# Mutations in a minibinder against a peptidase A2 domain-containing protein

Target, a peptidase A2 domain-containing protein from an Acidobacteriota bacterium: MKSFLAAGDMAYSLTFDRLIGYDNGRSGIEVDVELRLSDAQVGFKAKIDTGASFCIFSREYGERLGIKIEDGFLKSFLTPTGSFQAYGHWVTLVVDILEFDSQVFFSREEGFFPNVLGRQGWLDRIQLAIVDHKGSLFVSGVDDA

Starting binder, 63 residues: KASIEFPSSSLTFEDDDGKEYKLDKGKSIELPSDKMKTYTFKDEKGNVLIFVSKKPGKIEPVN

In silico complex, binder last:
Amino acid sequence: MKSFLAAGDMAYSLTFDRLIGYDNGRSGIEVDVELRLSDAQVGFKAKIDTGASFCIFSREYGERLGIKIEDGFLKSFLTPTGSFQAYGHWVTLVVDILEFDSQVFFSREEGFFPNVLGRQGWLDRIQLAIVDHKGSLFVSGVDDA
Amino acid sequence: KASIEFPSSSLTFEDDDGKEYKLDKGKSIELPSDKMKTYTFKDEKGNVLIFVSKKPGKIEPVN
């Protein structure tokens, strides 16, 4: 792997806390997510989306945590093809070993919803790098000093 | 800990506004942390590294 660092050549590095592998043959970058609330937990895959303002997940996962979805903060989200509604709830969001108390949204409508990890609640809590040809996601947690 | 290494005596990269930067031999640079920002790095293999930073990312010489 590191054999290209021959004698005499200067090299540079970026260092992160964690390395997460992903299947780079898929149309998006998916990682395992676990949500926790009280004694309940649920796991699923979500796509990393740097263009999404929030983390938004299928209603089913909020219900499996024991959440009454409509008790949350209602918000409308615009998409290129229309809009949808989702409800915000505070949960523990876990990716790899990194844990965050985050407001995440669960879709109002039942049925399939593409799960996304977005800016508020996840990307704003980490620093990441993507080396797609290796299927490698490098991640560090960041906290305000 | 996990590290990405770039085999070059100089490093050129771009931010998400298309501004190019060149890192001189032997120097370190801290990537800004005042807002979420994406950087793209190029090497001879055409690798693209997307770096979203809220905390200063430090690019340092290895040798």

The site centers on two largely hydrophobic target strands, A11–T15 and I126–V131, with helical L123 and D124 nearby. Binder residues 2–6 and 60–62 form backbone hydrogen bonds along the first strand and its flanks, while binder residues 50–52 pair with the second.

All structures here are modeled, and every effect on binding is a prediction rather than a measurement. Mutations are in the binder, and each variant is compared with the baseline, the best design up to that point.

## S9→N and V52→P

Binder S9 grazes target M10 and Y12, and V52 shares a backbone hydrogen bond with target L128. With S9→N and V52→P, the binder is predicted to grip the target less well. N9 hydrogen-bonds to target D9, but the backbone bonds to target L128 and I130 disappear. Proline lacks an amide hydrogen and probably disrupts the strand pairing.

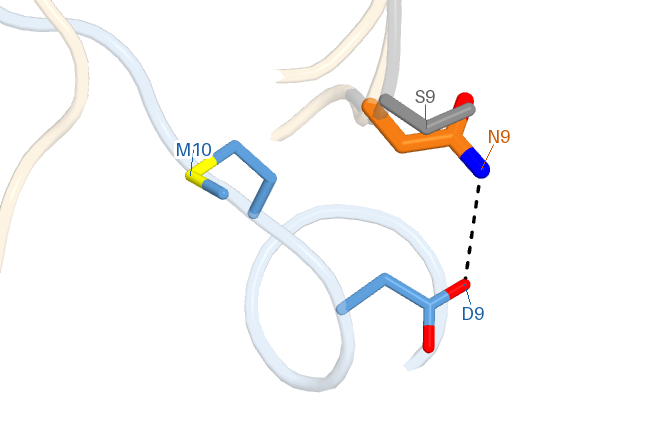
S9→N near target D9 and M10, with the old side chain gray, the new one orange and target residues blue. Only one of the repeated predictions is pictured each time, with dashes for its possible hydrogen bonds; the text counts only contacts that most of the models share.

## E5→P

Binder E5 lightly touches target K2, F4, Y12 and S13. E5→P is predicted to be detrimental to binding. The complex cannot be modeled reliably, so new contacts are unknown. Proline may distort the strand between binder I4 and F6, which both pair with the target backbone.

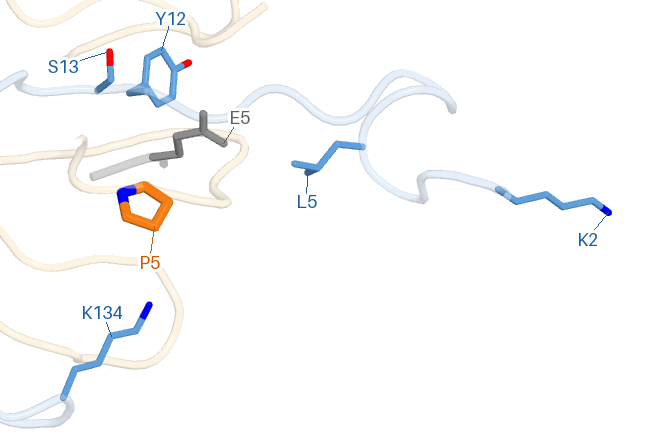
E5→P with target K2, Y12 and S13.

## M36→E and P61→V

Binder M36 rests against target R119, L123 and D124, and P61 against target M10 and Y12. In the model, M36→E with P61→V sharply reduces binding, and no trustworthy placement emerges. A carboxylate beside target L123 and D124 is plausibly unfavorable, though P61→V may also contribute.

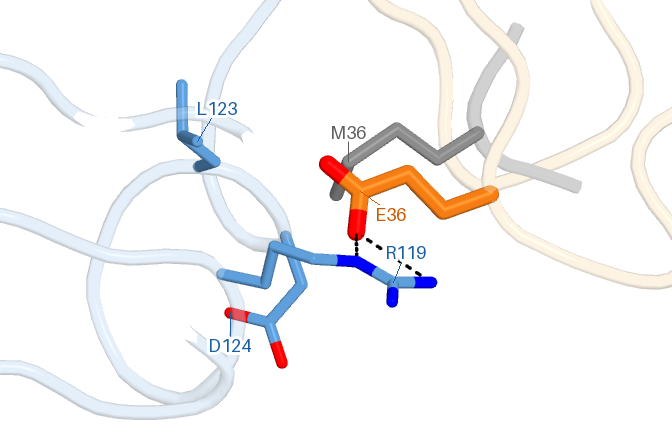
M36→E with target R119, L123 and D124.

## A2→G and L49→W

Binder A2 bonds to the backbone of target F16 and contacts F138, while L49 lies against target V131. With A2→G and L49→W, the predicted grip is weaker. W49 adds contact with target H133, but G2 loses F138, and binder K1 loses target T15 and its salt bridge to D17. Glycine may loosen the N-terminus.

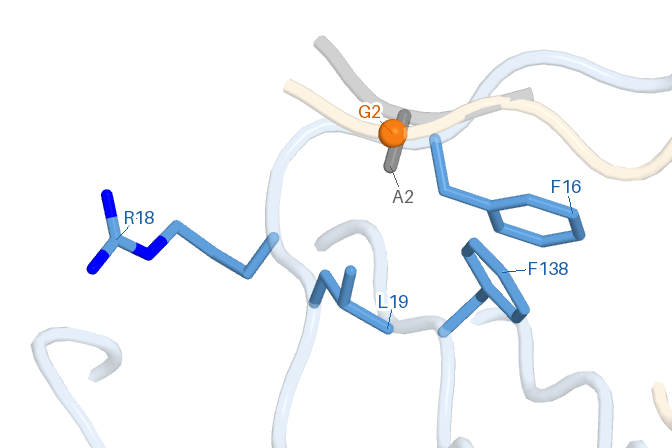
A2→G with target F16, R18, L19 and F138.

## K1→M and V52→L

Binder K1 contacts target T15 and forms a salt bridge with D17, and V52 pairs with target L128. K1→M with V52→L is predicted to be roughly neutral. M1 keeps only the T15 contact, and L52 loses the backbone bond and just brushes target Q127. The contacts do not explain why these losses are tolerated.

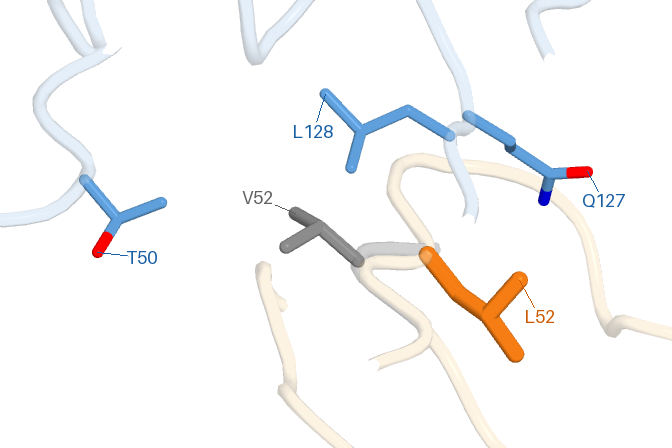
V52→L with target T50, Q127 and L128.

## S9→T and V52→I

Binder S9 sits at the fringe of target M10 and Y12, and V52 bonds to the backbone of target L128. S9→T with V52→I boosts modeled binding, and the variant becomes the baseline. T9 remains peripheral, while I52 keeps the bond and also nestles against L128. Isoleucine probably adds hydrophobic contact while retaining valine's strand-favoring β-branch, though its effect is not isolated.

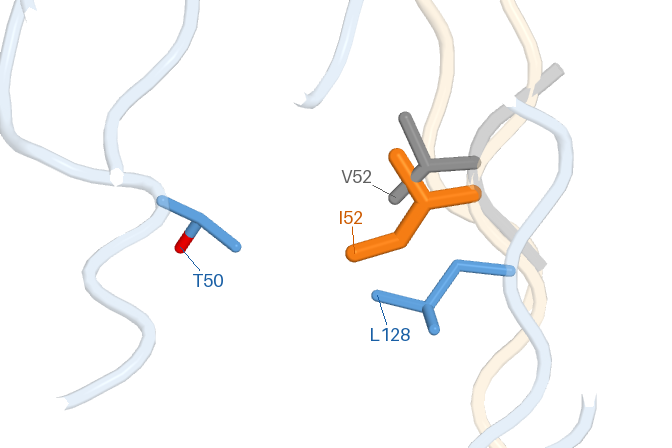
V52→I with target T50 and L128.

## K25→A and I50→V

Binder K25 grazes target Y12, and I50 pairs with the backbone of target I130. With K25→A and I50→V, the binder is expected to hold the target less tightly. The A25 backbone hydrogen-bonds to Y12, but V50 loses the I130 bond. The smaller side chain may seat this strand less securely.

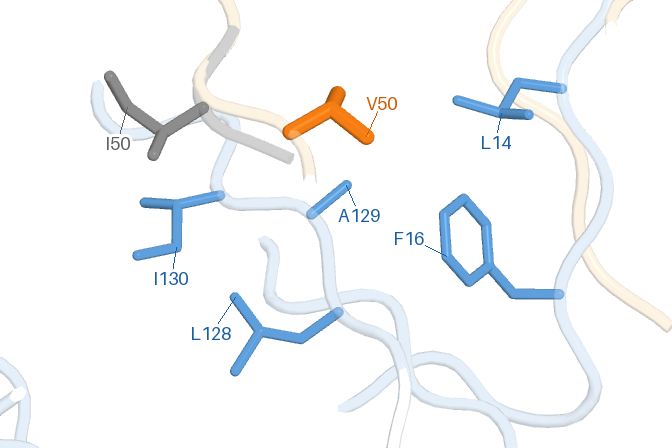
I50→V with target L128, A129 and I130.

## M36→L and G57→L

Binder M36 contacts target R119, L123 and D124, and G57 has marginal contact with target Q127. M36→L with G57→L is predicted to benefit binding, and both are carried forward. L36 keeps methionine's partners and adds a hydrogen bond from its backbone to R119, while L57 remains marginal. Elsewhere, the backbone of binder K27 bonds to target Y12. Leucine may fit the patch around L123 more snugly, but either mutation could be responsible.

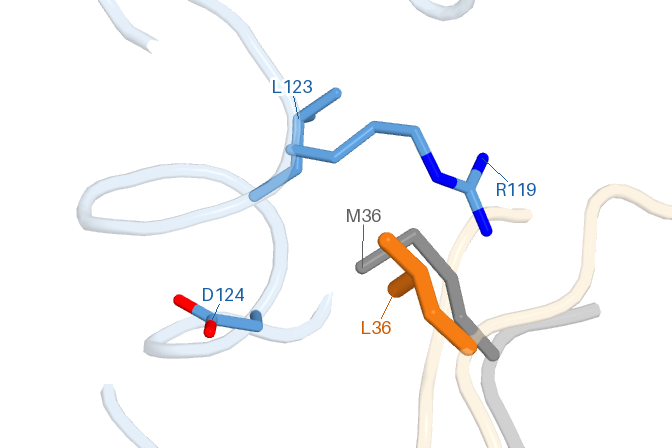
M36→L with target R119, L123 and D124.

## S3→T and N47→K

Binder S3 hydrogen-bonds to target T15, and N47 contacts target F4 and H133. S3→T with N47→K reduces computed binding. T3 keeps its bond, but K47 loses F4, and the salt bridge from binder K1 to target D17 disappears. That bridge was also lost in the neutral K1→M variant, so the cause is unclear.

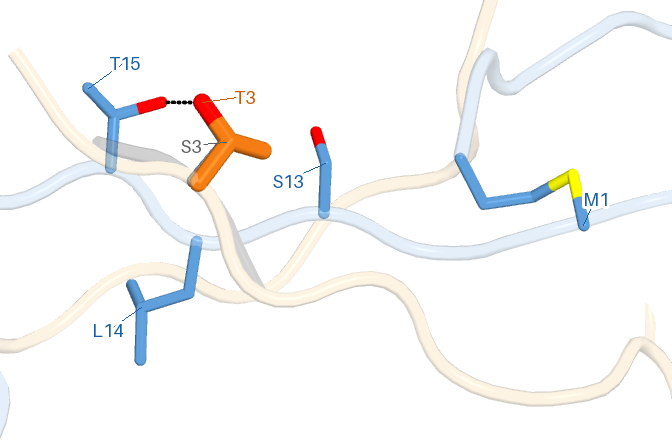
S3→T with target S13, L14 and T15.

## L23→Y

Binder L23 lies against target Y12. With L23→Y, the predicted grip is stronger, giving a new baseline. Y23 itself has no persistent target contact, but binder L11 now meets Y12, L57 reaches target L14, and E60 pairs with target S13. The gain appears indirect, perhaps through repacking of the binder.

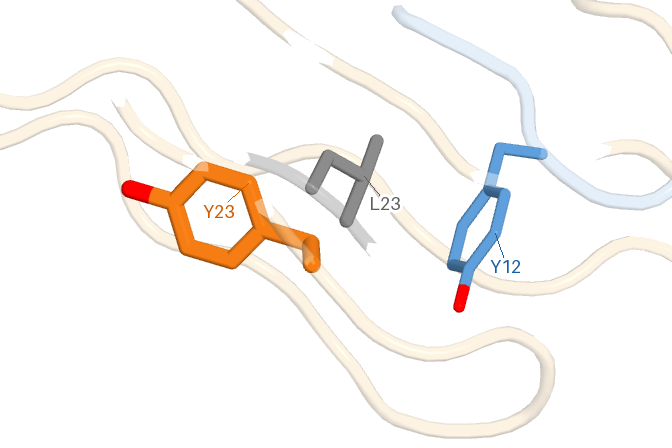
L23→Y with target Y12.

## L11→G

Binder L11 now rests on target Y12. L11→G is predicted to be detrimental. G11 makes no lasting target contact, although binder S8 picks up target A11 and Y12. Removing the leucine probably costs hydrophobic cover on the aromatic ring and makes the loop more flexible.

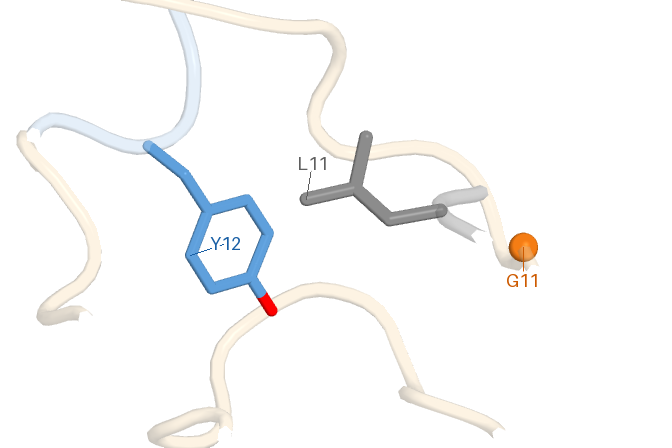
L11→G with target Y12.

## A2→I and L36→I

Binder A2 engages target F16 and F138, and L36 contacts target R119 and L123. A2→I with L36→I lowers modeled binding. I2 adds target R18 and L19, and I36 adds target D124 and a bond to R119. However, binder L49, I52 and K55 lose interactions with target V131, L123 and Q127, respectively. The local gains may come at the expense of overall fit.

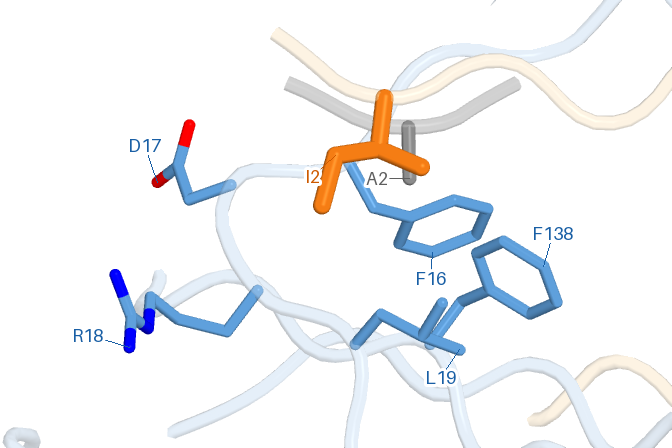
A2→I with target F16, R18, L19 and F138.

## I50→Y and L57→R

Binder I50 pairs with and leans on target I130, and L57 contacts target L14 and Q127. With I50→Y and L57→R, the predicted grip is about the same, and the baseline stands. Y50 preserves the I130 interactions, and R57 hydrogen-bonds to Q127 and the backbone of target T15. Losses elsewhere, including binder L11 against target Y12, may offset these bonds.

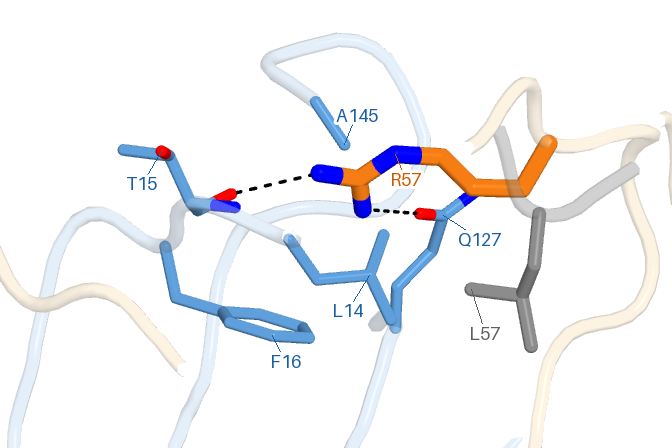
L57→R with target L14, T15 and Q127.

## K27→G and L36→K

The backbone of binder K27 hydrogen-bonds to target Y12, and L36 sits against target R119 and L123. K27→G with L36→K is predicted to be strongly detrimental. G27 loses its bond, and K36 trades both contacts for a salt bridge with target D124. Together with the M36→E variant, this suggests that position 36 needs hydrophobic contact more than either charge, although neither mutation is tested alone.

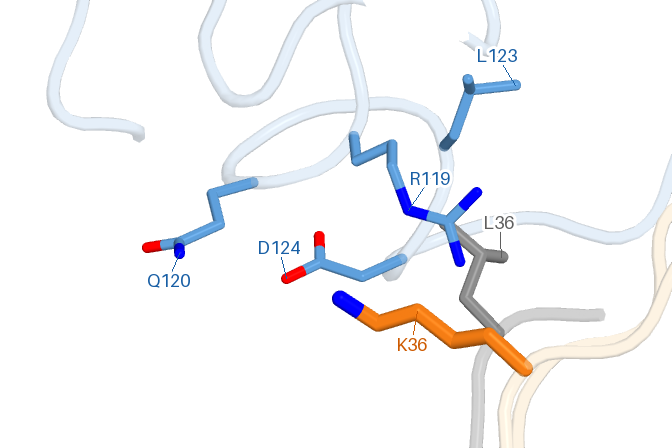
L36→K with target R119, L123 and D124.

## I52→E and E60→K

Binder I52 contacts target L123 and L128 and pairs with the latter, while E60 pairs with target S13. I52→E with E60→K greatly reduces computed binding. Both backbone bonds survive, and E52 lies against target T50, L123 and L128. Placing a carboxylate against leucines probably carries a steep desolvation cost, though the charge reversal at position 60 may also matter.

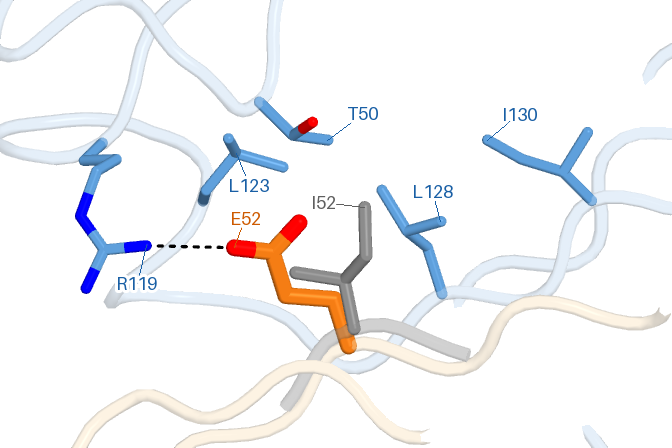
I52→E with target T50, L123 and L128.

## A2→P and P7→S

Binder A2 pairs with target F16 and touches F138, and P7 skims target D9, M10 and A11. With A2→P and P7→S, the binder is predicted to grip better, and both enter the baseline. P2 keeps the backbone bond and contacts target F16–L19 and F138, while S7 settles against A11. The A2→I variant also widened contact without a predicted gain, so proline's rigidity, or the change at position 7, may be what helps.

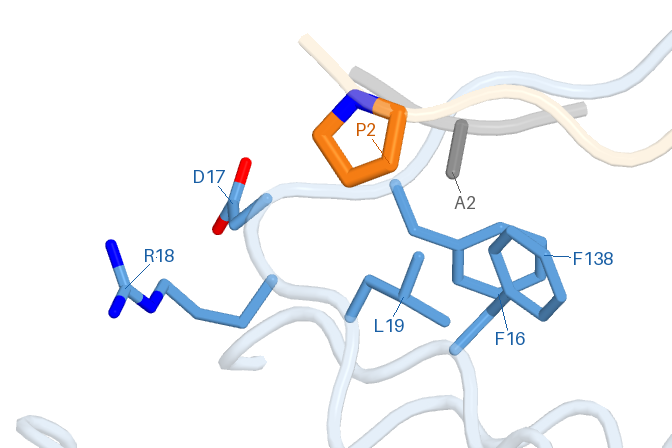
A2→P with target F16, D17, R18, L19 and F138.

## S8→N and F51→L

Binder S8 grazes target M10, and F51 rests on target L14 and A129. S8→N with F51→L is predicted to be about neutral and is not retained. N8 stays peripheral and L51 keeps both contacts, suggesting that this hydrophobic patch does not require an aromatic ring.

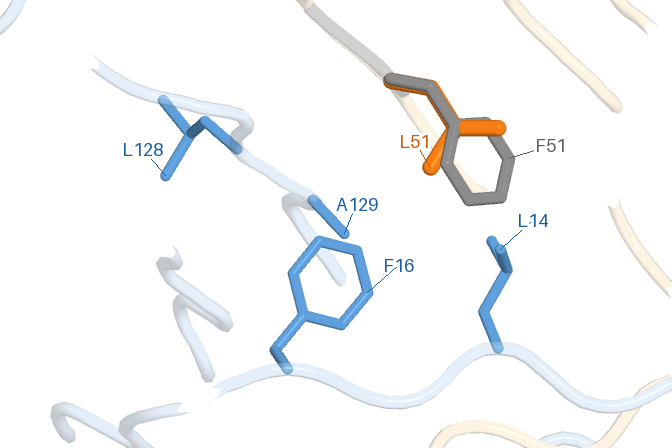
F51→L with target L14, F16 and A129.

## Final design

The best design carries A2→P, P7→S, S9→T, L23→Y, M36→L, V52→I and G57→L. Its interface is modeled with confidence, and it is predicted to bind far better than the starting binder.

Final sequence: KPSIEFSSTSLTFEDDDGKEYKYDKGKSIELPSDKLKTYTFKDEKGNVLIFISKKPLKIEPVN

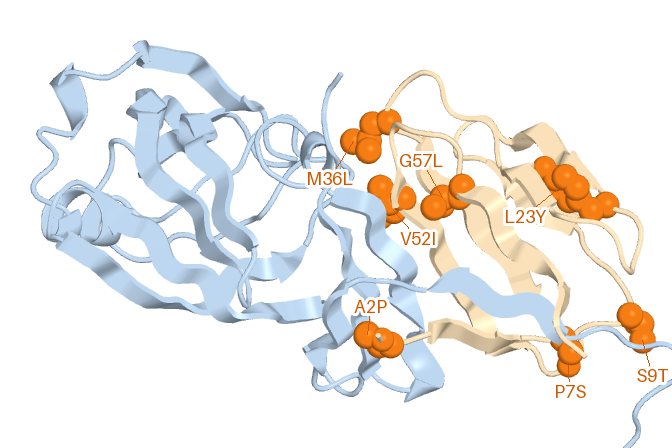
The final complex, with the target pale blue, the binder pale orange and side chains that differ from the start as orange spheres.

## What the target wants from a binder

The predictions favor backbone pairing along both target strands: binder positions 2, 4, 6, 60 and 62 with target A11–F16, and positions 50 and 52 with target I130 and L128. They also favor hydrophobic side chains around this framework. L36 and I52 cover target L123, phenylalanine or leucine at 51 meets target L14 and A129, and P2 and I4 meet target F16 and F138. Target Y12 is enclosed by binder F6, L11, I59 and P61, and tyrosine at binder position 23 appears to help indirectly.

The predictions disfavor proline at binder strand positions 5 and 52, charge at 36 or 52, glycine at 2, 11 or 27, and valine at 50. Of these, only the effects at 5 and 11 are isolated, so the rest are inferences from paired mutations. An added salt bridge appears a poor exchange for hydrophobic contact around target L123.